The target was acyl carrier protein TtuC from Teredinibacter turnerae.

Target sequence: MTTVETLEPTITAEDVQQWLAEYIADVLEISESAIDFDTPFHQFGLDSSAVVGLVADLSEWSGVAIGIKSIRKNNSIHALSQFIAAK

Starting nanobody, numbered sequentially along the chain: QVQLVESGGGSVQAGGSLRLSCVASGDTDSINTVGWFRQAPGKEREGVAALNRARGKTYYADSVKGRFTVSLDNAKNTVYLQMNSLKPEDTALYYCAAKVLIRSSGGEVTFENYWGQGTQVTVSA

Co-folded model of the target and the binder:
């Protein structure tokens, strides 16, 4: 089981939560402190193109395979961060 | 698809230095992480050094920290491994490997690993 990321430390749920809060706050042009980690993504006011962009950018940054179906199943910052960290 | 070709291996005395090169071609913009592995005869392949492009961070096996440096030249699509203070136990076949981001038409994302053919490093006492 030798892969390129073998040397990398495991990304934590807290790392993902911070990244998502910063990303969403930037897209919505609001303070990070206004980001609720349990609010479903569809209730934030993110449109479809923003969600597609989020998925792509998150996958690249995290190194974890994230698709549209995964974000719909794990539909909050809290749920998605737990999902990614368990990978 | 990504192709990786290593070069720069050879024989050197203990205490010496070598610089390995890995030229990437194909869909190089999709490379997420690239690194170096090695395998000595009769032993399992082990990670040596990695560079995560998305995070801009490098990682090293404890056995090589302070002696080896991984770096990337984006303009040349070339990954380097500078190996200093070489020891006989560094003798191995060295492989370049890349973790590549793959997007499917269904919106799913996967990662695939690609490997070079390897370049031999031999360190004599």
């Amino acid at each position: 089981m030798t892969t390129v990321e073998t040397l990398e430390p495991t990304i934590t749920a807290e790392d993902v939560q911070q990244w998502l809060a910063e990303y969403i706050a930037d897209v919505l042009e609001i303070s990070e402190s206004a980001i609720d980690f349990d609010t479903p993504f569809h209730q934030f006011g993110l449109d479809s193109s923003a969600v597609v962009g989020l998925v792509a950018d998150l996958s690249e940054w995290s190194g974890v395979a994230i698709g549209i179906k995964s974000i719909r199943k794990n539909n909050s910052i809290h749920a998605l961060s737990q999902f990614i960290a368990a990978k | 698809q990504v192709q990786l070709v290593e070069s720069g291996g050879g024989s050197v005395q203990a205490g010496g230095s070598l610089r390995l090169s890995c030229v990437a071609s194909g869909d190089t913009d999709s490379i997420n992480t690239v690194g170096w592995f090695r395998q000595a005869p009769g032993k399992e392949r082990e990670g040596v050094a990695a560079l995560n492009r998305a995070r801009g961070k490098t990682y090293y096996a404890d056995s090589v920290k302070g002696r080896f440096t991984v770096s990337l030249d984006n303009a040349k699509n070339t990954v380097y491994l500078q190996m200093n203070s070489l020891k006989p136990e560094d003798t191995a076949l060295y492989y370049c490997a890349a973790k590549v981001l793959i997007r499917s038409s269904g919106g799913e994302v996967t990662f695939e690993n690609y490997w070079g053919q390897g370049t031999q490093v031999t360190v004599s006492a």

All structures and outcomes here were computed rather than measured, so every effect on binding is a prediction.

## Design 1: T33W and N52Q

Pairing T33W in CDR1 with N52Q in CDR2 gave a predicted loss against the starting nanobody, which remained the incumbent. Thr33 had rested on target Val4, whereas the much larger tryptophan lay across target Leu7, Glu8 and Pro9. Asn52 had hydrogen-bonded to target Glu8, while the longer glutamine reached the target backbone at Trp61 and Ser62 instead. Either exchange could have been responsible.

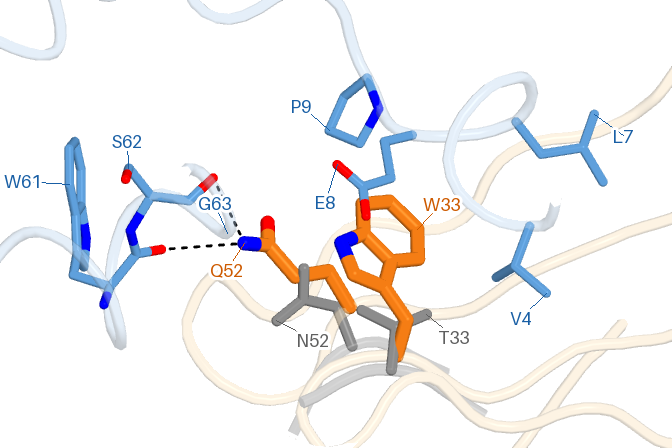
T33W and N52Q near target Val4, Glu8 and Trp61, with old side chains gray, new ones orange and target residues blue. In every panel, a dashed line is a polar contact in that particular model; the text goes by what most predictions agree on, which may be fewer bonds.

## Design 2: Y59H and F111Y

Together, Y59H in CDR2 and F111Y in CDR3 were expected to hurt badly. Tyr59 had covered target Leu7, Glu8 and Pro9, and Phe111 had sat against the target loop of Gly63, Val64 and Ala65. Both replacement rings were more polar, but the variant could not be placed reliably, leaving the cause open.

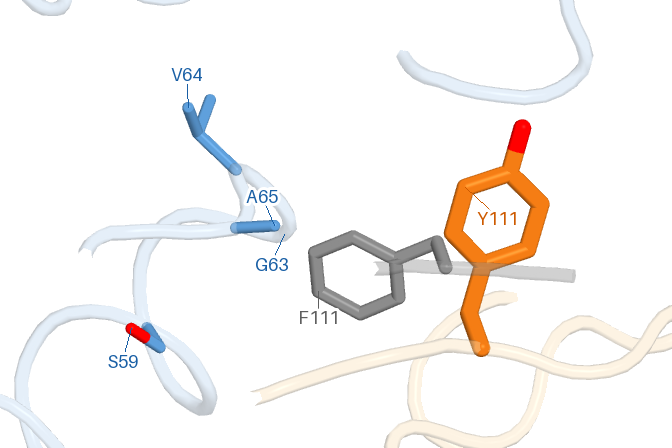
F111Y beside target Gly63, Val64 and Ala65.

## Design 3: G107Y

G107Y in CDR3 left predicted binding about level and was not kept. Gly107 had made no steady contact, and the tyrosine reached Val52 on a target helix. That added hydrophobic contact was apparently too little to matter.

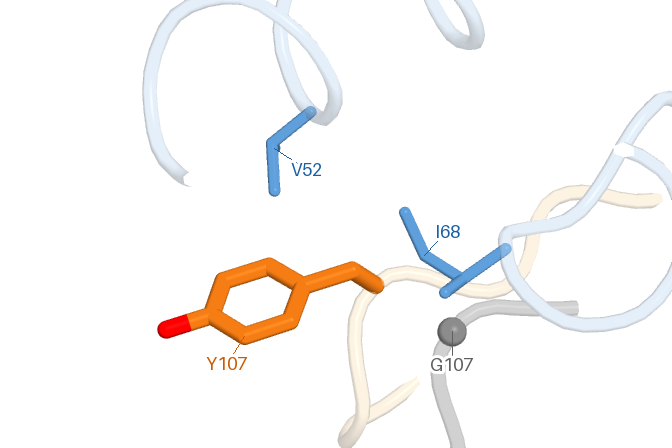
G107Y with target Val52 and Ile68.

## Design 4: T33S and F111L

The combination of T33S and F111L was a predicted loss. Serine, lacking threonine's methyl group, traded contact with target Val4 for a hydrogen bond to target Glu8. Leu111 only grazed target Gly63 and Ala65, where phenylalanine had lain along the loop. Binder Arg103 gained a hydrogen bond to the backbone of target Ala56, but lost nonpolar packing at either mutated site may have outweighed the new bonds.

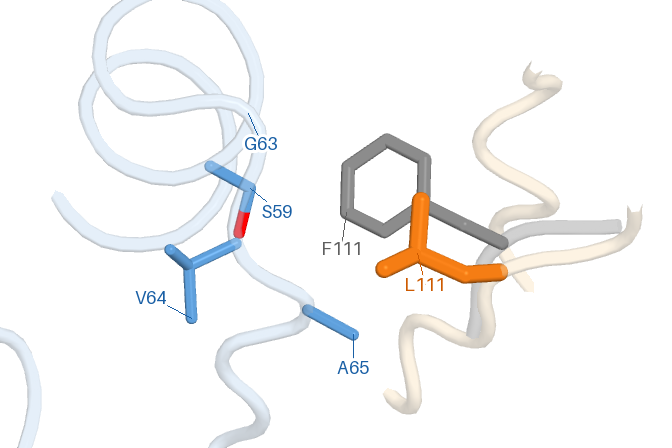
F111L alongside target Gly63, Val64 and Ala65.

## Design 5: A54Y

A54Y in CDR2 was expected to hurt. The tyrosine leaned on target Glu60 just as alanine had, so the extra bulk found no new partner. Binder Arg55 gained contact with target Trp61 while framework Phe37 lost target Thr2, suggesting that accommodating the ring shifted the nanobody.

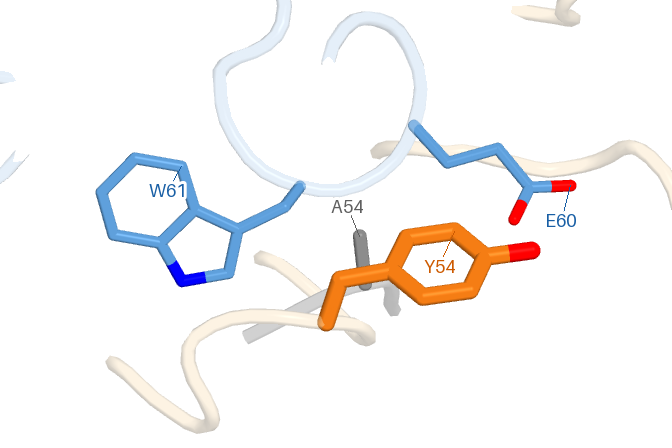
A54Y next to target Glu60 and Trp61.

## Design 6: F111W

On its own, F111W produced a predicted loss. Phenylalanine had fitted against target Gly63, Val64 and Ala65, but tryptophan yielded no dependable binding geometry. The indole may have been too large for that spot, though there were no contacts to confirm it.

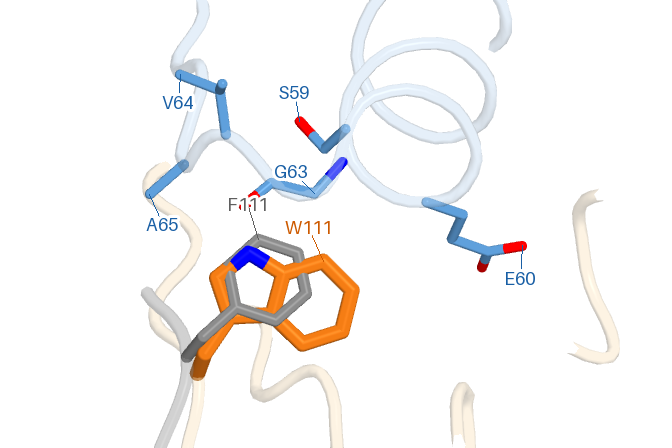
F111W near target Ser59, Gly63, Val64 and Ala65.

## Design 7: L101M

L101M in CDR3 was expected to help, and this design became the incumbent. Leu101 had only brushed target Ser59, whereas methionine lay along Ala56, Ser59 and Glu60 on one face of a target helix. Its longer, unbranched side chain probably reached a surface that leucine could not follow.

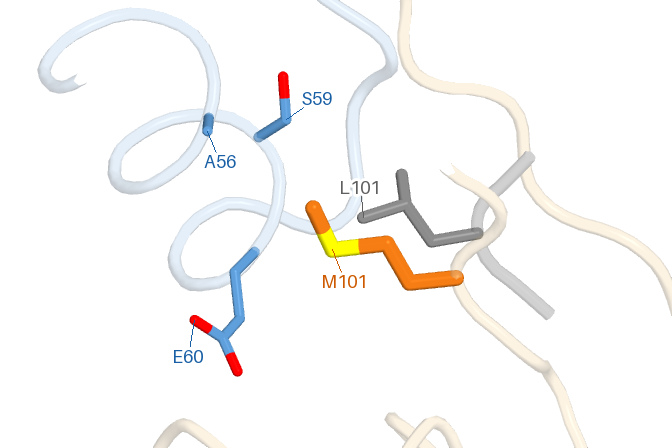
L101M with target Ala56, Ser59 and Glu60.

## Design 8: G107Y

Added to the Met101 incumbent, G107Y made no appreciable difference to predicted binding and was set aside. Where glycine had lacked a partner, the ring now touched both Val52 and Ile68 of the target. The contacts did not explain why this brought no benefit.

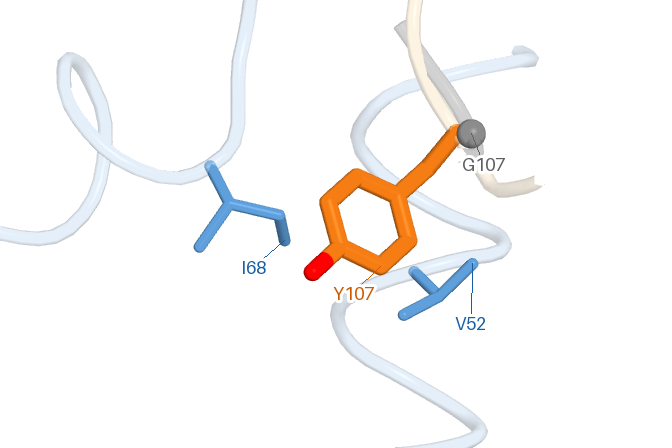
G107Y beside target Val52 and Ile68.

## Design 9: K57F

K57F in CDR2 brought a predicted gain and joined L101M in the incumbent. Lys57 had held no stable contact, while phenylalanine settled against target Glu8 and Pro9. Proline rings make good partners for aromatic faces, which plausibly contributed.

The surroundings also rearranged. Binder Thr33 took over from Asn52 in touching and hydrogen-bonding to target Glu8, binder Phe37 gained target Leu7, and binder Ala54 lost target Glu60.

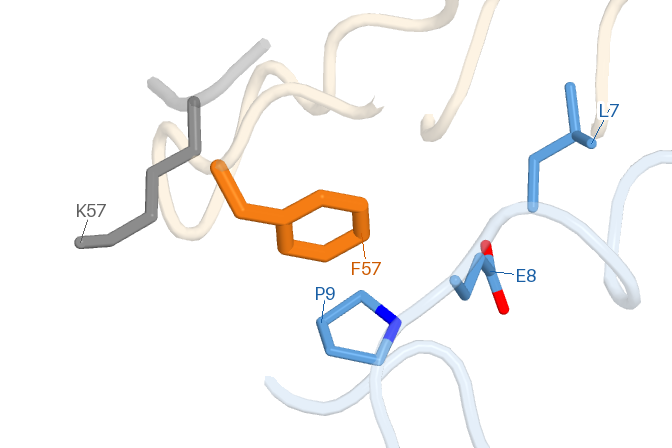
K57F near target Leu7, Glu8 and Pro9.

## Design 10: Y59L

A large predicted loss followed from Y59L. In the incumbent, Tyr59 now rested only on target Leu7, and leucine spread over Leu7, Glu8 and Pro9. However, binder Thr33 and Phe57 both lost their packing against target Glu8, and binder Lys99 lost target Val4. Leucine seemed to gain its contacts at the expense of the surrounding interface.

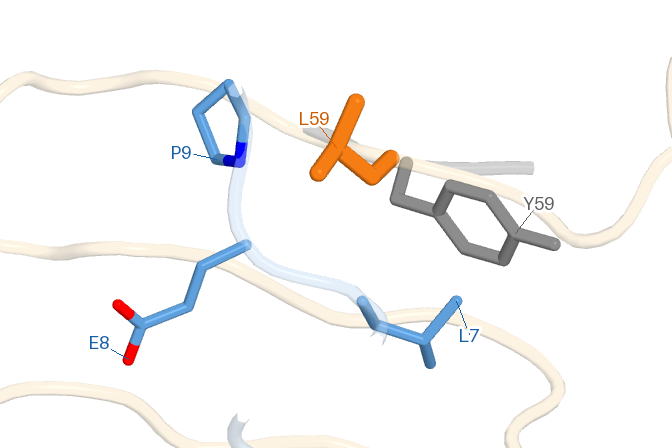
Y59L with target Leu7, Glu8 and Pro9.

## Design 11: F111N

F111N was expected to hurt severely. It replaced the ring lying on target Gly63, Val64 and Ala65 with a small polar amide, and no trustworthy complex emerged. Taken with the tryptophan result, this suggested that the loop needed a nonpolar partner of about phenylalanine's size and shape.

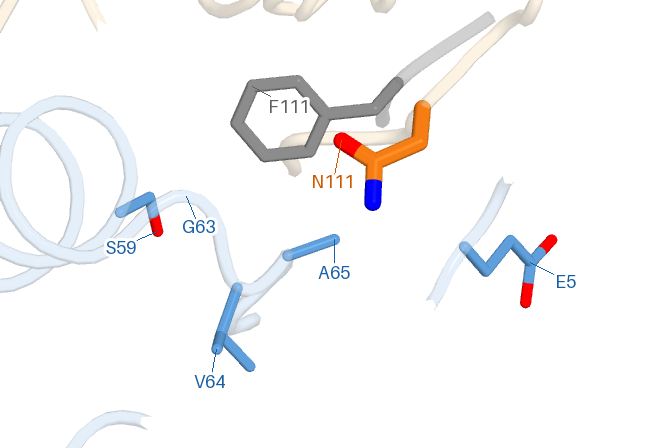
F111N beside target Gly63, Val64 and Ala65.

## Design 12: A54R and N113S

Combining A54R with N113S in CDR3 led to a large predicted loss. Arg54 kept alanine's contact with target Trp61 and added a salt bridge to target Glu60. Asn113 had touched target Val4 and hydrogen-bonded to its backbone and to target Glu5, but the shorter serine scarcely reached target Thr3 and Val4. Binder Phe57 also came away from target Glu8 and Pro9. The salt bridge did not rescue the pair, although neither mutation could be blamed separately.

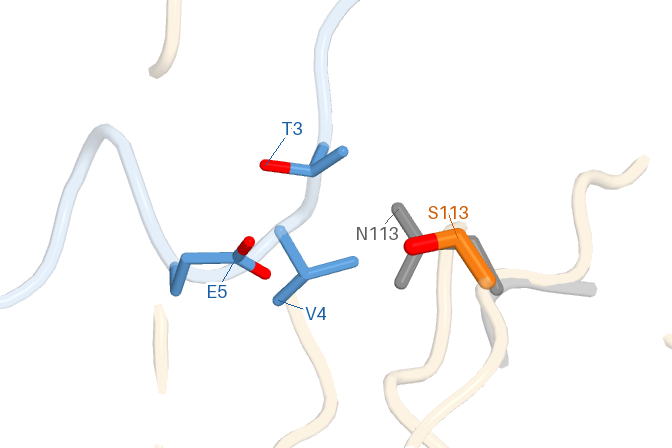
N113S near target Thr3, Val4 and Glu5.

## Design 13: R103I and G107Y

R103I and G107Y, both in CDR3, were together expected to help, and both entered the incumbent. Arg103 had only skimmed target Ala56, whereas isoleucine packed against it. Unlike glycine, Tyr107 engaged target Val52 and Ile68, and it formed a main-chain hydrogen bond with the Ile68 backbone. Next door, binder Glu108 gained contact with target Gly67 and Lys69, including a hydrogen bond to the latter's backbone.

G107Y alone had been neutral in earlier backgrounds, so Ile103 may have helped seat the loop. R103I was never tried alone, however, and the credit belonged to the pair.

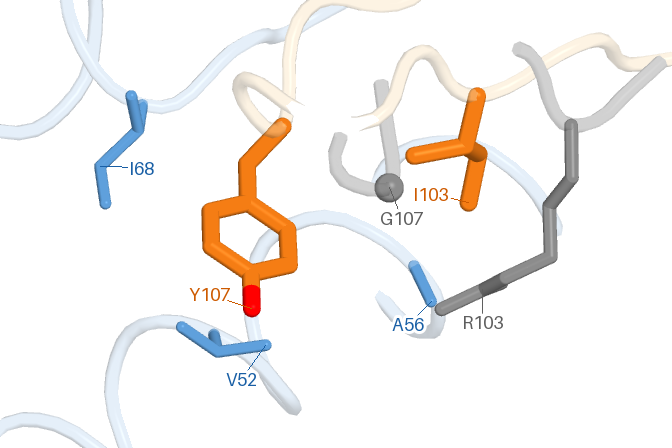
R103I and G107Y with target Val52, Ala56 and Ile68.

## Design 14: T33I and A97M

T33I with A97M, at the base of CDR3, amounted to a large predicted loss. Isoleucine still touched target Glu8 but lacked threonine's hydroxyl for the hydrogen bond, and it lost target Val4. Ala97 had lightly touched that same valine, while methionine found no lasting partner. Binder Phe37 and Ala50 also lost target Leu7, so either larger side chain may have displaced the target's N-terminal segment.

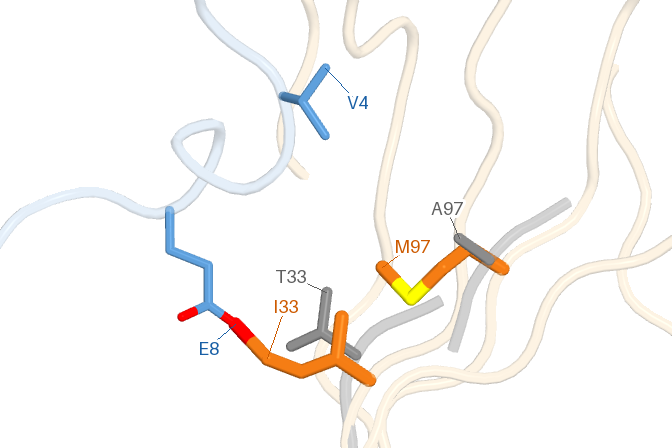
T33I and A97M near target Val4 and Glu8.

## Design 15: Y59N

Y59N was expected to hurt. Asparagine replaced tyrosine's packing against target Leu7 with a hydrogen bond to that residue's backbone, and binder Phe57 lost target Glu8. Leucine at position 59 had cost the same Phe57 contact, hinting that the tyrosine helped position its aromatic neighbour.

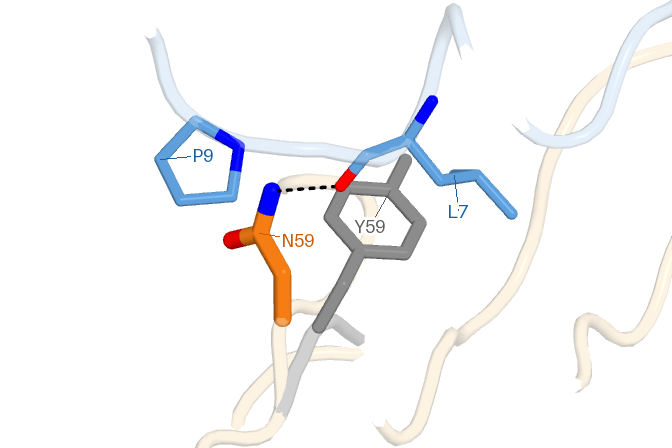
Y59N beside target Leu7 and Pro9.

## Design 16: K99F

For K99F in CDR3, the predicted loss was large. Lys99 had lain among target Val4, Glu5, Glu8 and Gly63, forming a salt bridge with Glu8 and a hydrogen bond to the Gly63 backbone. Phenylalanine could make neither polar interaction, and the variant's placement was uncertain. This acidic site probably needed the positive charge.

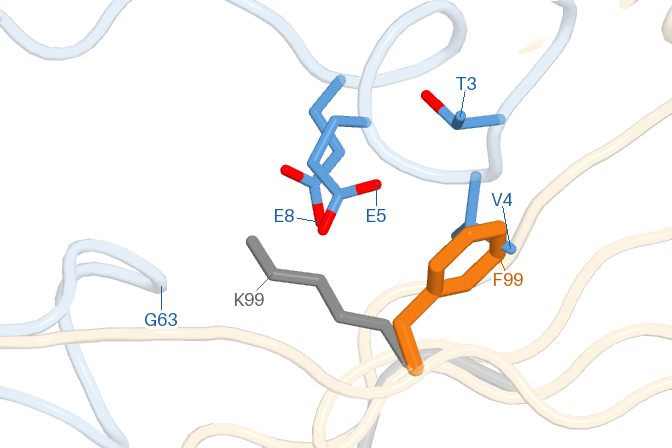
K99F, laid onto the earlier design's pose, with target Val4, Glu5, Glu8 and Gly63.

## Design 17: F57K

The reversion F57K was a predicted loss. Lysine gave up the ring's contacts with target Glu8 and Pro9 and made no steady ones of its own. Target Glu8 switched from binder Thr33 to binder Asn52, Arg55 and Tyr59, and binder Phe37 lost target Leu7. This largely undid the rearrangement seen with K57F, supporting a role for the ring in organizing the region.

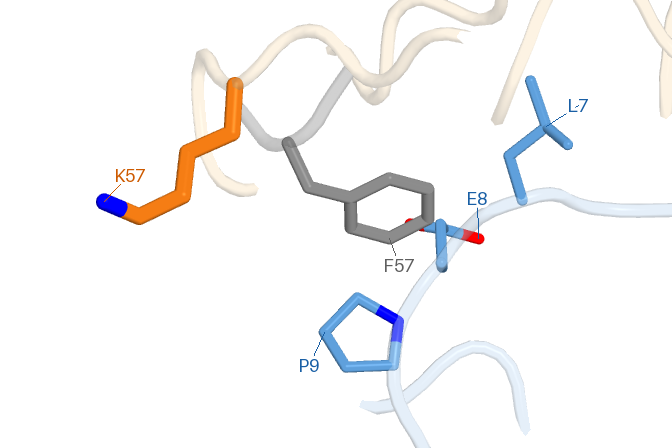
F57K with target Leu7, Glu8 and Pro9.

## Design 18: N113I

N113I was expected to hurt greatly. Isoleucine lost asparagine's hydrogen bonds to target Glu5 and the Val4 backbone, and held no consistent contact in return. Binder Phe37 and Ala50 also parted from target Leu7. The amide likely helped anchor the target's N-terminal helix, a reading consistent with the earlier serine variant.

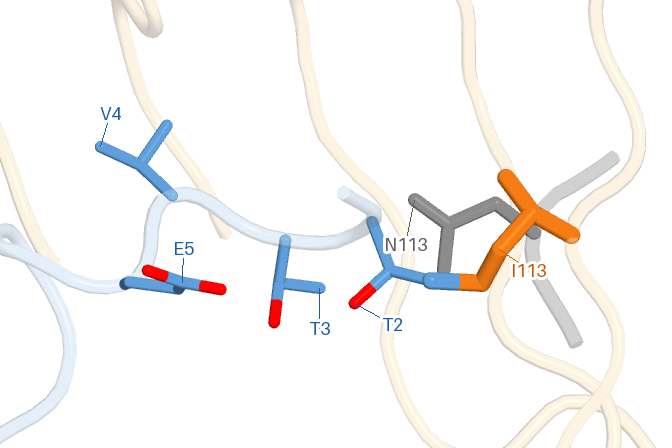
N113I near target Thr3, Val4 and Glu5.

## The resulting nanobody

Design 13 was the best overall, carrying K57F, L101M, R103I and G107Y. It showed a large predicted gain over the start, with a confidently modelled interface.

Final sequence: QVQLVESGGGSVQAGGSLRLSCVASGDTDSINTVGWFRQAPGKEREGVAALNRARGFTYYADSVKGRFTVSLDNAKNTVYLQMNSLKPEDTALYYCAAKVMIISSGYEVTFENYWGQGTQVTVSA

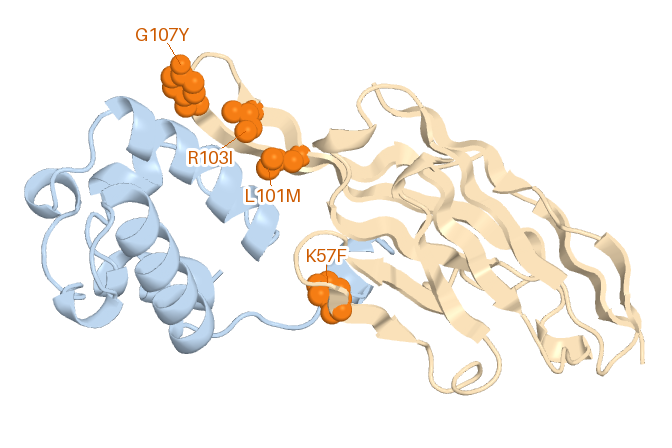
The whole final complex, with the target pale blue, the binder pale orange and side chains that differ from the start as orange spheres.

## What TtuC wanted from a binder

Along the target's N-terminal stretch, the predictions favored specific polar partners on the binder: Lys99 and Thr33 for target Glu8, and Asn113 for target Glu5 and the Val4 backbone. Around these they favored aromatic packing, with Phe57 on target Glu8 and Pro9, and Tyr59 joining framework Phe37 on target Leu7.

Across the rest of the site, they favored well-fitted hydrophobic side chains from CDR3. Phe111 covered the target loop from Gly63 to Ala65, and flexible Met101 followed the target helix at Ser59 and Glu60. Ile103 and Tyr107, as a pair, extended the interface over target Ala56, Val52 and Ile68.

The predictions disfavored replacing binder Phe111 with a larger or polar residue, removing the rings at 57 or 59, making 99 or 113 hydrophobic, and putting tyrosine at 54. Every change to Thr33 also accompanied a predicted loss, though always with a second mutation. New contacts alone were a poor guide, since several designs gained them while unsettling established ones.